A proline set between a phenylalanine and a tyrosine marked one side of the binding site on this GNAT family N-acetyltransferase from Alphaproteobacteria. Across from that ring-rich loop lay a stretch dotted with aspartates. The binder was a helical miniprotein of 94 residues.

Target sequence: MTTEYELQEAHPADYPAAIEMTNRAYRDIAGQAEWKVETLIQGTRIDESLLRDDLAASGARLLIWRDTAGAHIGHVRLDDNGDGSWYLAMLTVKPEIQDGGLGTKLLAAAEDFAVTHGARRMRLSVVHQRAELIAWYERRGYARTGETEPFPYGDDRFGRPARNDLFFEILEKELLRGC

Starting binder sequence: SRRREAYAALRAVFNEMLELMRNPDFSEESFRAFFREARELLRRGGLPPTWLRYQGRAFHEWKKAPKSEKAKYREQMKRLLDQYIRWLSERESR

Predicted complex (target, then binder):
């Protein structure tokens, strides 16, 4: 079966476009009231030179998802923790593409890439208030681990509500070796 | 434990960055060195790299801020460092 899309390790020239697309996709979500605080804090206005330094570090990579014409249609960040677990972040599909199945395909492609490079488990963080996103990952085989990360309280530059029970949940999936 | 050792090392590195930031003219290079070291410690400990994204964003906002607003964004960077230090300290005591 011929795939329509291919994951490729990013060249540094790809970083500005990936950052911009992530921020644009994030703004679409930030227009929804129930996610306003989390999405504003999770805004990905990353310093490009910091991204370059971080991605030069051992085990970190940004993968660009391209169609057959070479167009950048999505991307994902993966971090190899060195213990068989990998960390997934910045899972992004170009928001202008109206195809609801692309997120699932990109996630599957990222998992396959990780397995090919030695991953046994994939981990990720989601703000606990994003129940629909958590459910989306759960339908794809992820489970709540009970581990958490702190929410960056005190960042009220964008009118944060007086909610004080925010935190990130860590989800994990065992990755199967390919058939 | 590998994770407990990472918590202690991260707390030390974060505290060092806080101390450097007592100088309002701290160097961008000192932050980048901190960022690289913290990233590696998270990786070795099997810990998520997510918090550093908030730290990097705050640094970016400080970098581009006009001179009259840099103190405001520098304080935001310090609050994020301090918040994570407190979180790490809690994990170490457990």
């Amino acid at each position: 079966m011929t795939t329509e899309y291919e994951l490729q390790e990013a060249h540094p020239a790809d970083y500005p476009a990936a950052i911009e697309m992530t921020n644009r996709a994030y703004r679409d979500i930030a227009g929804q009231a129930e996610w306003k605080v989390e999405t504003l804090i999770q805004g990905t206005r990353i310093d490009e030179s910091l991204l370059r330094d971080d991605l030069a570090a051992s085990g970190a990579r940004l993968l660009i998802w391209r169609d057959t014409a070479g167009a950048h249609i999505g991307h994902v960040r993966l971090d190899d923790n060195g213990d068989g677990s990998w960390y997934l972040a910045m899972l992004t599909v170009k928001p202008e593409i109206q195809d609801g199945g692309l997120g699932t395909k990109l996630l599957a492609a990222a998992e396959d890439f990780a397995v090919t490079h030695g991953a046994r488990r994939m981990r990720l963080s989601v703000v606990h208030q994003r129940a629909e996103l958590i459910a989306w990952y759960e339908r794809r085989g992820y489970a709540r681990t009970g581990e958490t990360e702190p929410f960056p309280y005190g960042d009220d530059r964008f009118g944060r509500p007086a909610r004080n029970d925010l935190f990130f949940e860590i989800l994990e999936k065992e990755l199967l070796r390919g058939c | 434990s590998r994770r407990r050792e990472a918590y202690a090392a991260l707390r030390a590195v974060f505290n060092e960055m806080l101390e450097l930031m007592r100088n309002p003219d701290f160097s961008e290079e000192s932050f980048r060195a901190f960022f690289r070291e913290a990233r590696e410690l998270l990786r070795r400990g099997g810990l998520p790299p997510t918090w550093l994204r908030y730290q990097g964003r705050a640094f970016h906002e400080w970098k581009k801020a006009p001179k009259s607003e840099k103190a405001k964004y520098r304080e935001q960077m310090k609050r994020l460092l301090d918040q994570y230090i407190r979180w790490l300290s809690e994990r170490e005591s457990r």

All structures and binding effects described here were computed, not measured, and reflect how a predictive model judged the interface. Each mutant carried one replacement and was compared with the working design, the best binder up to that point.

His60Phe, in the binder's third helix, had a neutral predicted effect. The histidine had rested against target Arg45 and Asp47, while the phenylalanine lay against target Ile46 and Asp47. One ring apparently served about as well as the other, and the working design kept its histidine.

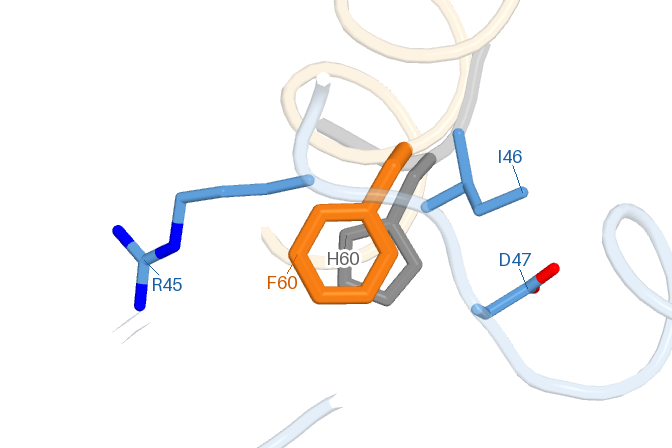
His60Phe near target Arg45, Ile46 and Asp47, with the old side chain in gray, the new one in orange and target residues in blue. Here and below, any dashes link polar atoms that lie close in one sampled model; the text goes by what most predictions agree on, which may be fewer bonds.

Arg36Asn, in the second helix, was expected to reduce affinity. The arginine had formed a salt bridge with target Asp53, which the shorter, uncharged asparagine could not reproduce. Losing that pairing was a plausible cause, but the mutant could not be placed reliably on the target, so its contacts remained unknown. Arg36 stayed.

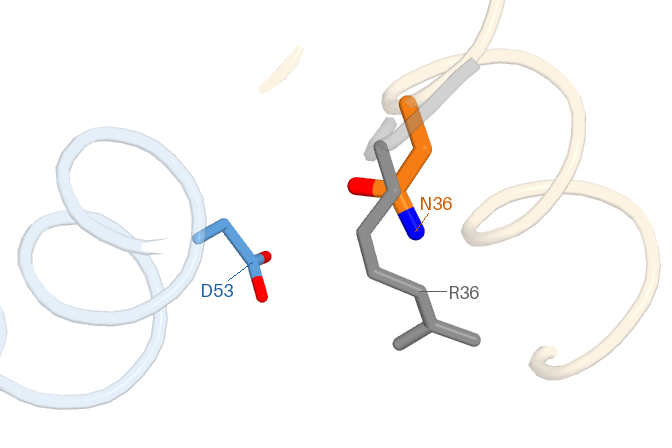
Arg36Asn beside target Asp53.

For Tyr54Phe, in the third helix, the predicted effect was strongly positive. The tyrosine had packed against target Ile41, Pro152 and Phe168, and the phenylalanine retained Pro152 and Phe168. Elsewhere, binder Thr50 reached target Phe168, while binder Phe59 and His60 engaged target Asp47 through packing and a hydrogen bond, respectively. A hydroxyl is costly to bury without a partner, so removing it probably suited this nonpolar patch. The mutant became the working design.

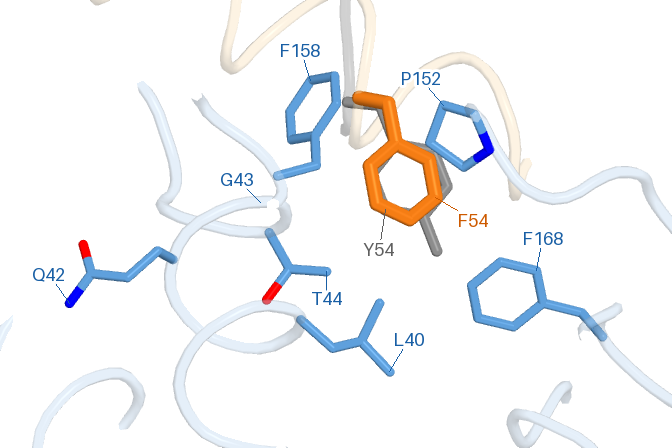
Tyr54Phe among target residues including Pro152, Phe158 and Phe168.

Phe54Ile, at the same position, was expected to reduce affinity sharply. Isoleucine still touched target Pro152 and Phe168 and regained Ile41, although binder Phe59 lost its contact with target Asp47. Greasiness alone was evidently insufficient: a branched side chain probably could not match the broad face that a flat ring offers to proline and phenylalanine. Phe54 was retained.

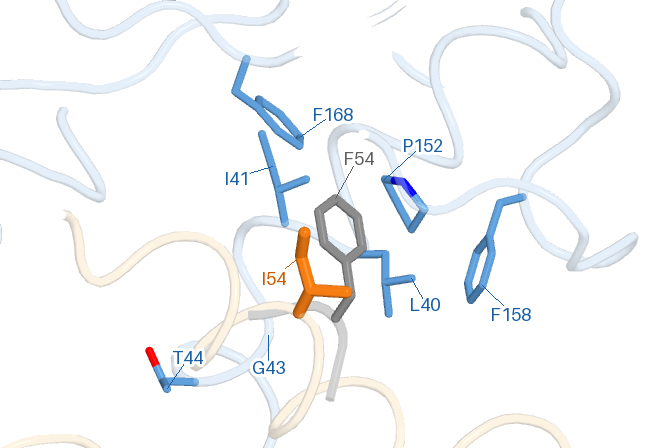
Phe54Ile with target Ile41, Pro152, Phe158 and Phe168 nearby.

Arg57Tyr, about a turn further along the third helix, had a positive predicted effect. The arginine had packed against target Arg45 and Phe158, bringing its positive charge close to that of Arg45. Tyrosine kept both partners, and binder Thr50 gained a hydrogen bond to target Tyr87. The likely benefit was relief of charge repulsion with no sacrifice of packing. This replacement joined Phe54 in the working design.

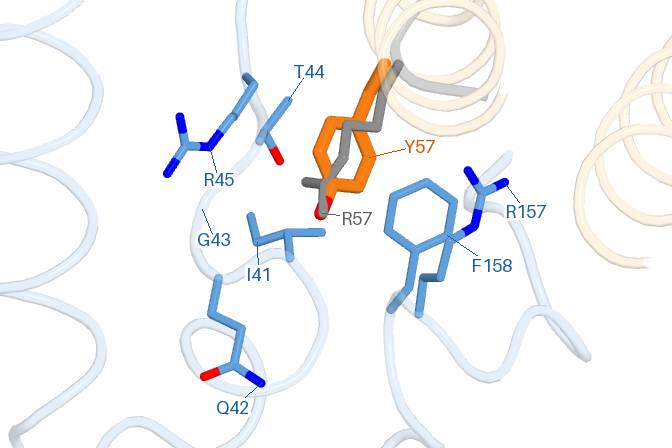
Arg57Tyr alongside target residues including Thr44, Arg45, Arg157 and Phe158.

The predicted effect of Tyr73Asp, in the fourth helix, was strongly negative. The tyrosine had only grazed target Arg157, whereas the aspartate formed a salt bridge with it. However, the hydrogen bonds from binder Thr50 to target Tyr87 and from binder His60 to target Asp47 disappeared. The large ring may have supported the binder's own helices, a role that a peripheral ion pair could not fill. The replacement was dropped.

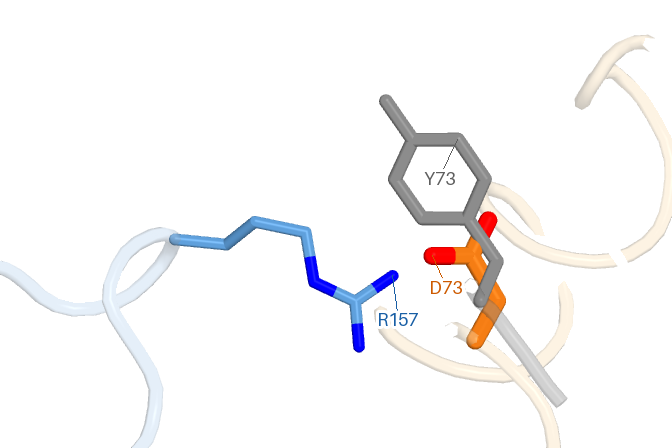
Tyr73Asp next to target Arg157.

His60Lys was expected to reduce affinity greatly. In the working design, the histidine packed against target Arg45 and Asp47 and hydrogen-bonded to Asp47. Lysine kept only the packing with Asp47, forming no salt bridge despite its charge, and binder Lys63 lost a hydrogen bond to target Ser49. Given the earlier tolerance of phenylalanine, the position seemed to prefer a ring to a flexible, positive chain near target Arg45. His60 remained.

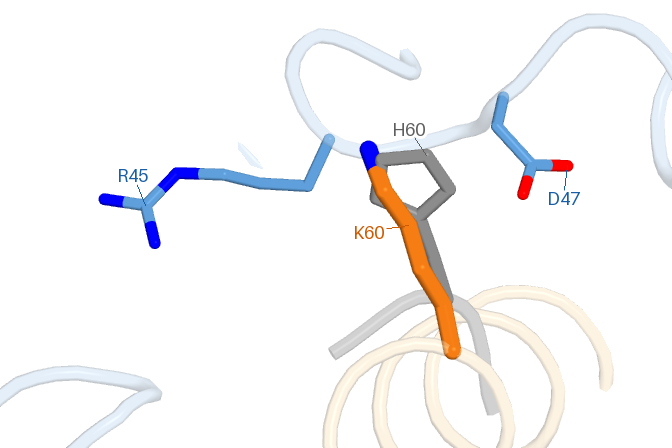
His60Lys facing target Arg45 and Asp47.

Leu52Ala, early in the third helix, had a large negative predicted effect. Neither side chain made lasting contact with the target, yet the neighboring binder Trp51 came away from target Pro150 and Phe151, and binder Thr50 switched its hydrogen bond from target Tyr87 to Glu149. The leucine probably acted indirectly, bracing the segment that presented these residues, and it was kept.

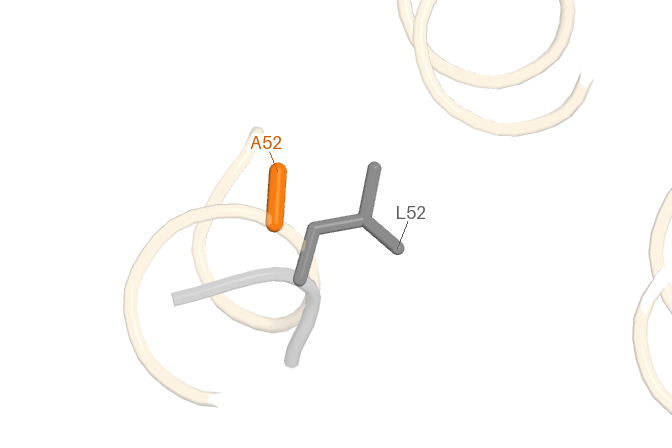
Leu52Ala, with no target residue close enough to be drawn.

In the loop leading into the third helix, Pro48Ser was expected to reduce affinity substantially. The proline had packed against target Tyr87, Glu149 and Ile170. Serine kept Tyr87 and Glu149 and added a hydrogen bond to the glutamate, but lost Ile170; the salt bridge between binder Arg36 and target Asp53 also broke. Proline's nonpolar ring and restrained backbone were presumably worth more than the new polar contact. The working design was unchanged.

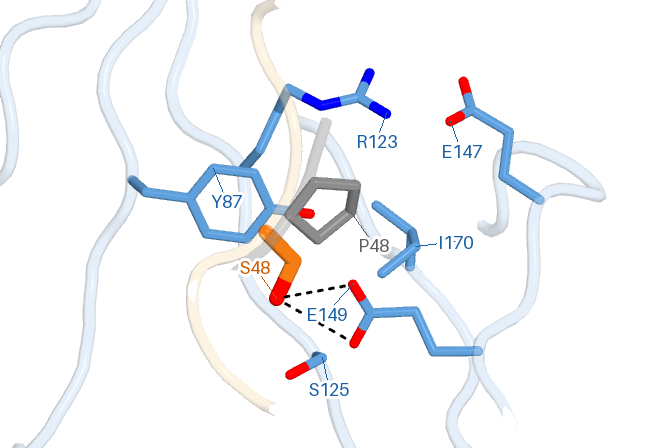
Pro48Ser near target residues including Tyr87, Glu149 and Ile170.

With Arg53Thr, in the third helix, the predicted effect was strongly negative. The arginine had hydrogen-bonded to Ser125 in a target strand, whereas the threonine made no persistent contact with the target. Threonine was probably too short to span the gap, and its branching is also less favorable in a helix. Arg53 was preserved.

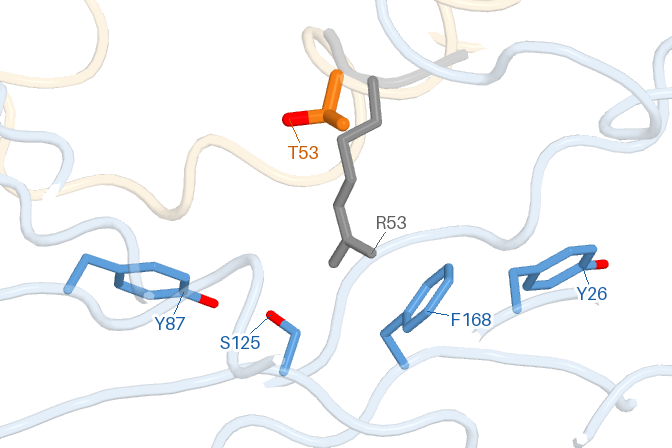
Arg53Thr with target Tyr26, Tyr87, Ser125 and Phe168.

Asn23Arg, in the loop after the first helix, was expected to leave affinity essentially unchanged. Neither residue engaged the target in a sustained way, and no contacts shifted elsewhere. Extra positive charge away from the acidic surface seemed to offer nothing, and the replacement was not adopted.

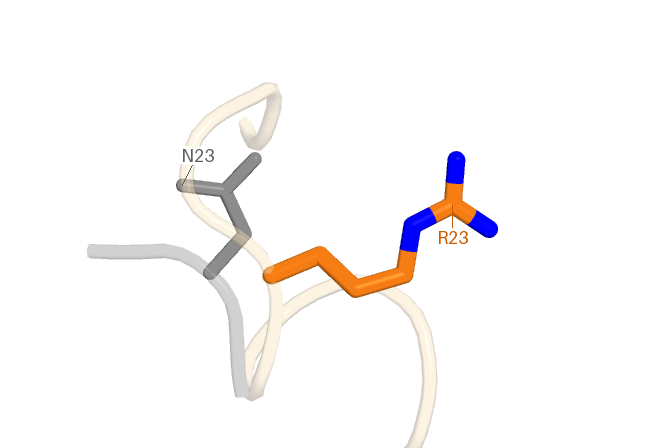
Asn23Arg, shown without target residues because none lay close enough.

Trp87His, in the binder's fourth helix, was expected to enhance affinity. The tryptophan had lain against target Glu149 and Pro150, while the smaller histidine touched only Pro150. Glu149 now accepted hydrogen bonds from the binder's Thr50 and the backbone of its Trp51, in place of packing against binder Pro48 and Thr50. Binder Pro49 also met target Asp79. The smaller ring may have left the glutamate room to find polar partners while still covering the proline. His87 entered the working design.

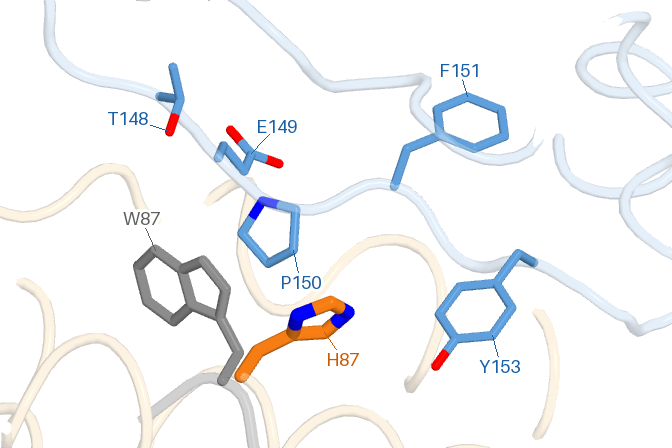
Trp87His beside target residues including Glu149, Pro150 and Phe151.

Arg43Thr, in the second helix, had a strongly negative predicted effect. The arginine had packed against target Asn81 and donated a hydrogen bond to its backbone; threonine kept only the packing. The binder shifted on the target, and the recently gained hydrogen bonds from binder Thr50 and Trp51 to target Glu149 vanished. The long side chain appeared to act as a tether that helped set the binder's orientation, and it stayed.

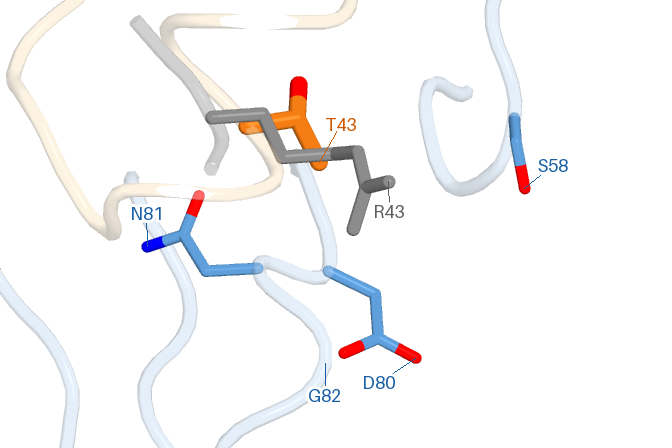
Arg43Thr near target Ser58, Asp80, Asn81 and Gly82.

Tyr73Asp, now made in the design carrying His87, was again expected to reduce affinity markedly. This time the aspartate, like the tyrosine, merely brushed target Arg157. Packing was lost between binder Pro49 and target Asp79, binder Trp51 and target Glu149, and binder Arg53 and target Phe168. Direct contacts explained little, but a penalty with or without the salt bridge fitted a structural role for the tyrosine, which was retained.

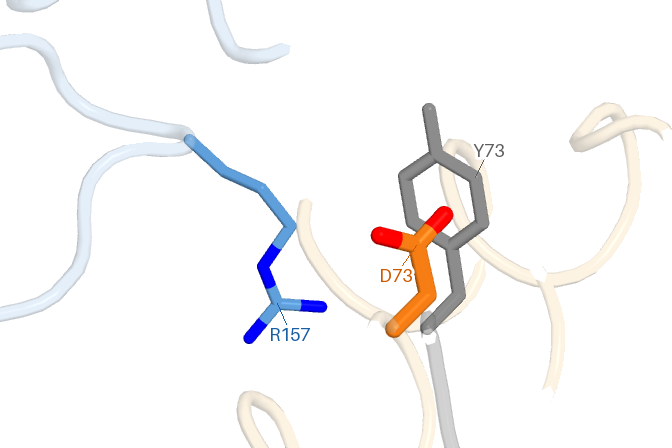
Tyr73Asp in the His87 background, with target Arg157.

The predicted effect of Phe54His was large and negative. The phenylalanine had packed against target Phe151, Pro152 and Phe168; histidine exchanged Phe151 for Phe158, and binder Gln83 lost a hydrogen bond to the backbone of target Tyr153. Histidine is flat but polar, so together with tyrosine and isoleucine it suggested that this patch preferred a side chain both aromatic and nonpolar. Phe54 stayed in place.

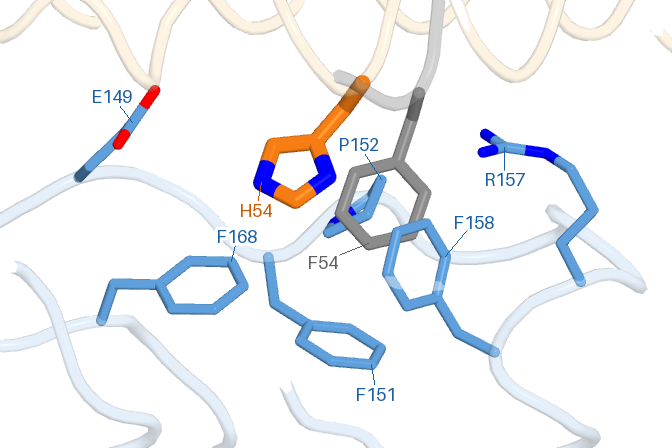
Phe54His among target residues including Phe151, Pro152, Phe158 and Phe168.

The best design overall combined Tyr54Phe, Arg57Tyr and Trp87His. Its interface was modelled with confidence, and its predicted binding was far better than that of the starting binder.

Final binder sequence: SRRREAYAALRAVFNEMLELMRNPDFSEESFRAFFREARELLRRGGLPPTWLRFQGYAFHEWKKAPKSEKAKYREQMKRLLDQYIRHLSERESR

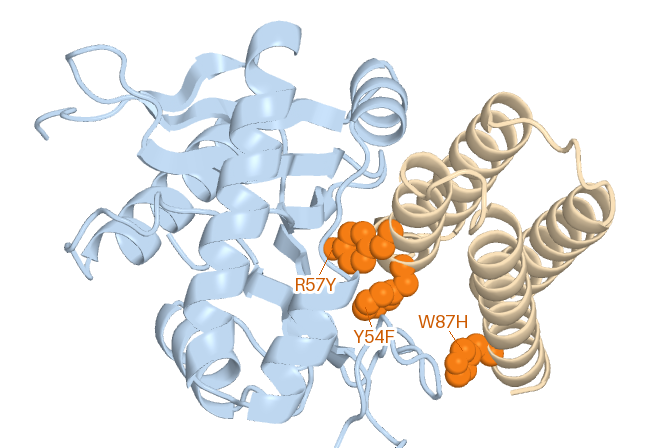
The final complex, with the target in pale blue, the binder in pale orange and the side chains that differ from the start as orange spheres.

The predictions favored a binder that met the target's rings with rings. Binder position 54 did best with phenylalanine against target Phe151, Pro152 and Phe168. Position 57 preferred tyrosine to arginine beside target Arg45, position 60 suited a ring such as histidine at target Asp47, and position 87 preferred a compact histidine on target Pro150. Proline at binder position 48 covered target Tyr87 and Ile170.

Around this packing, the predictions favored long arginines with definite partners: binder Arg36 with target Asp53, binder Arg43 with the backbone of target Asn81, and binder Arg53 with target Ser125 and Glu149. They disfavored shortening those side chains, placing positive charge near target Arg45, putting a polar or nonaromatic residue at binder position 54, and trimming binder Leu52 or Tyr73, which seemed to support the interface from behind even though they scarcely met the target.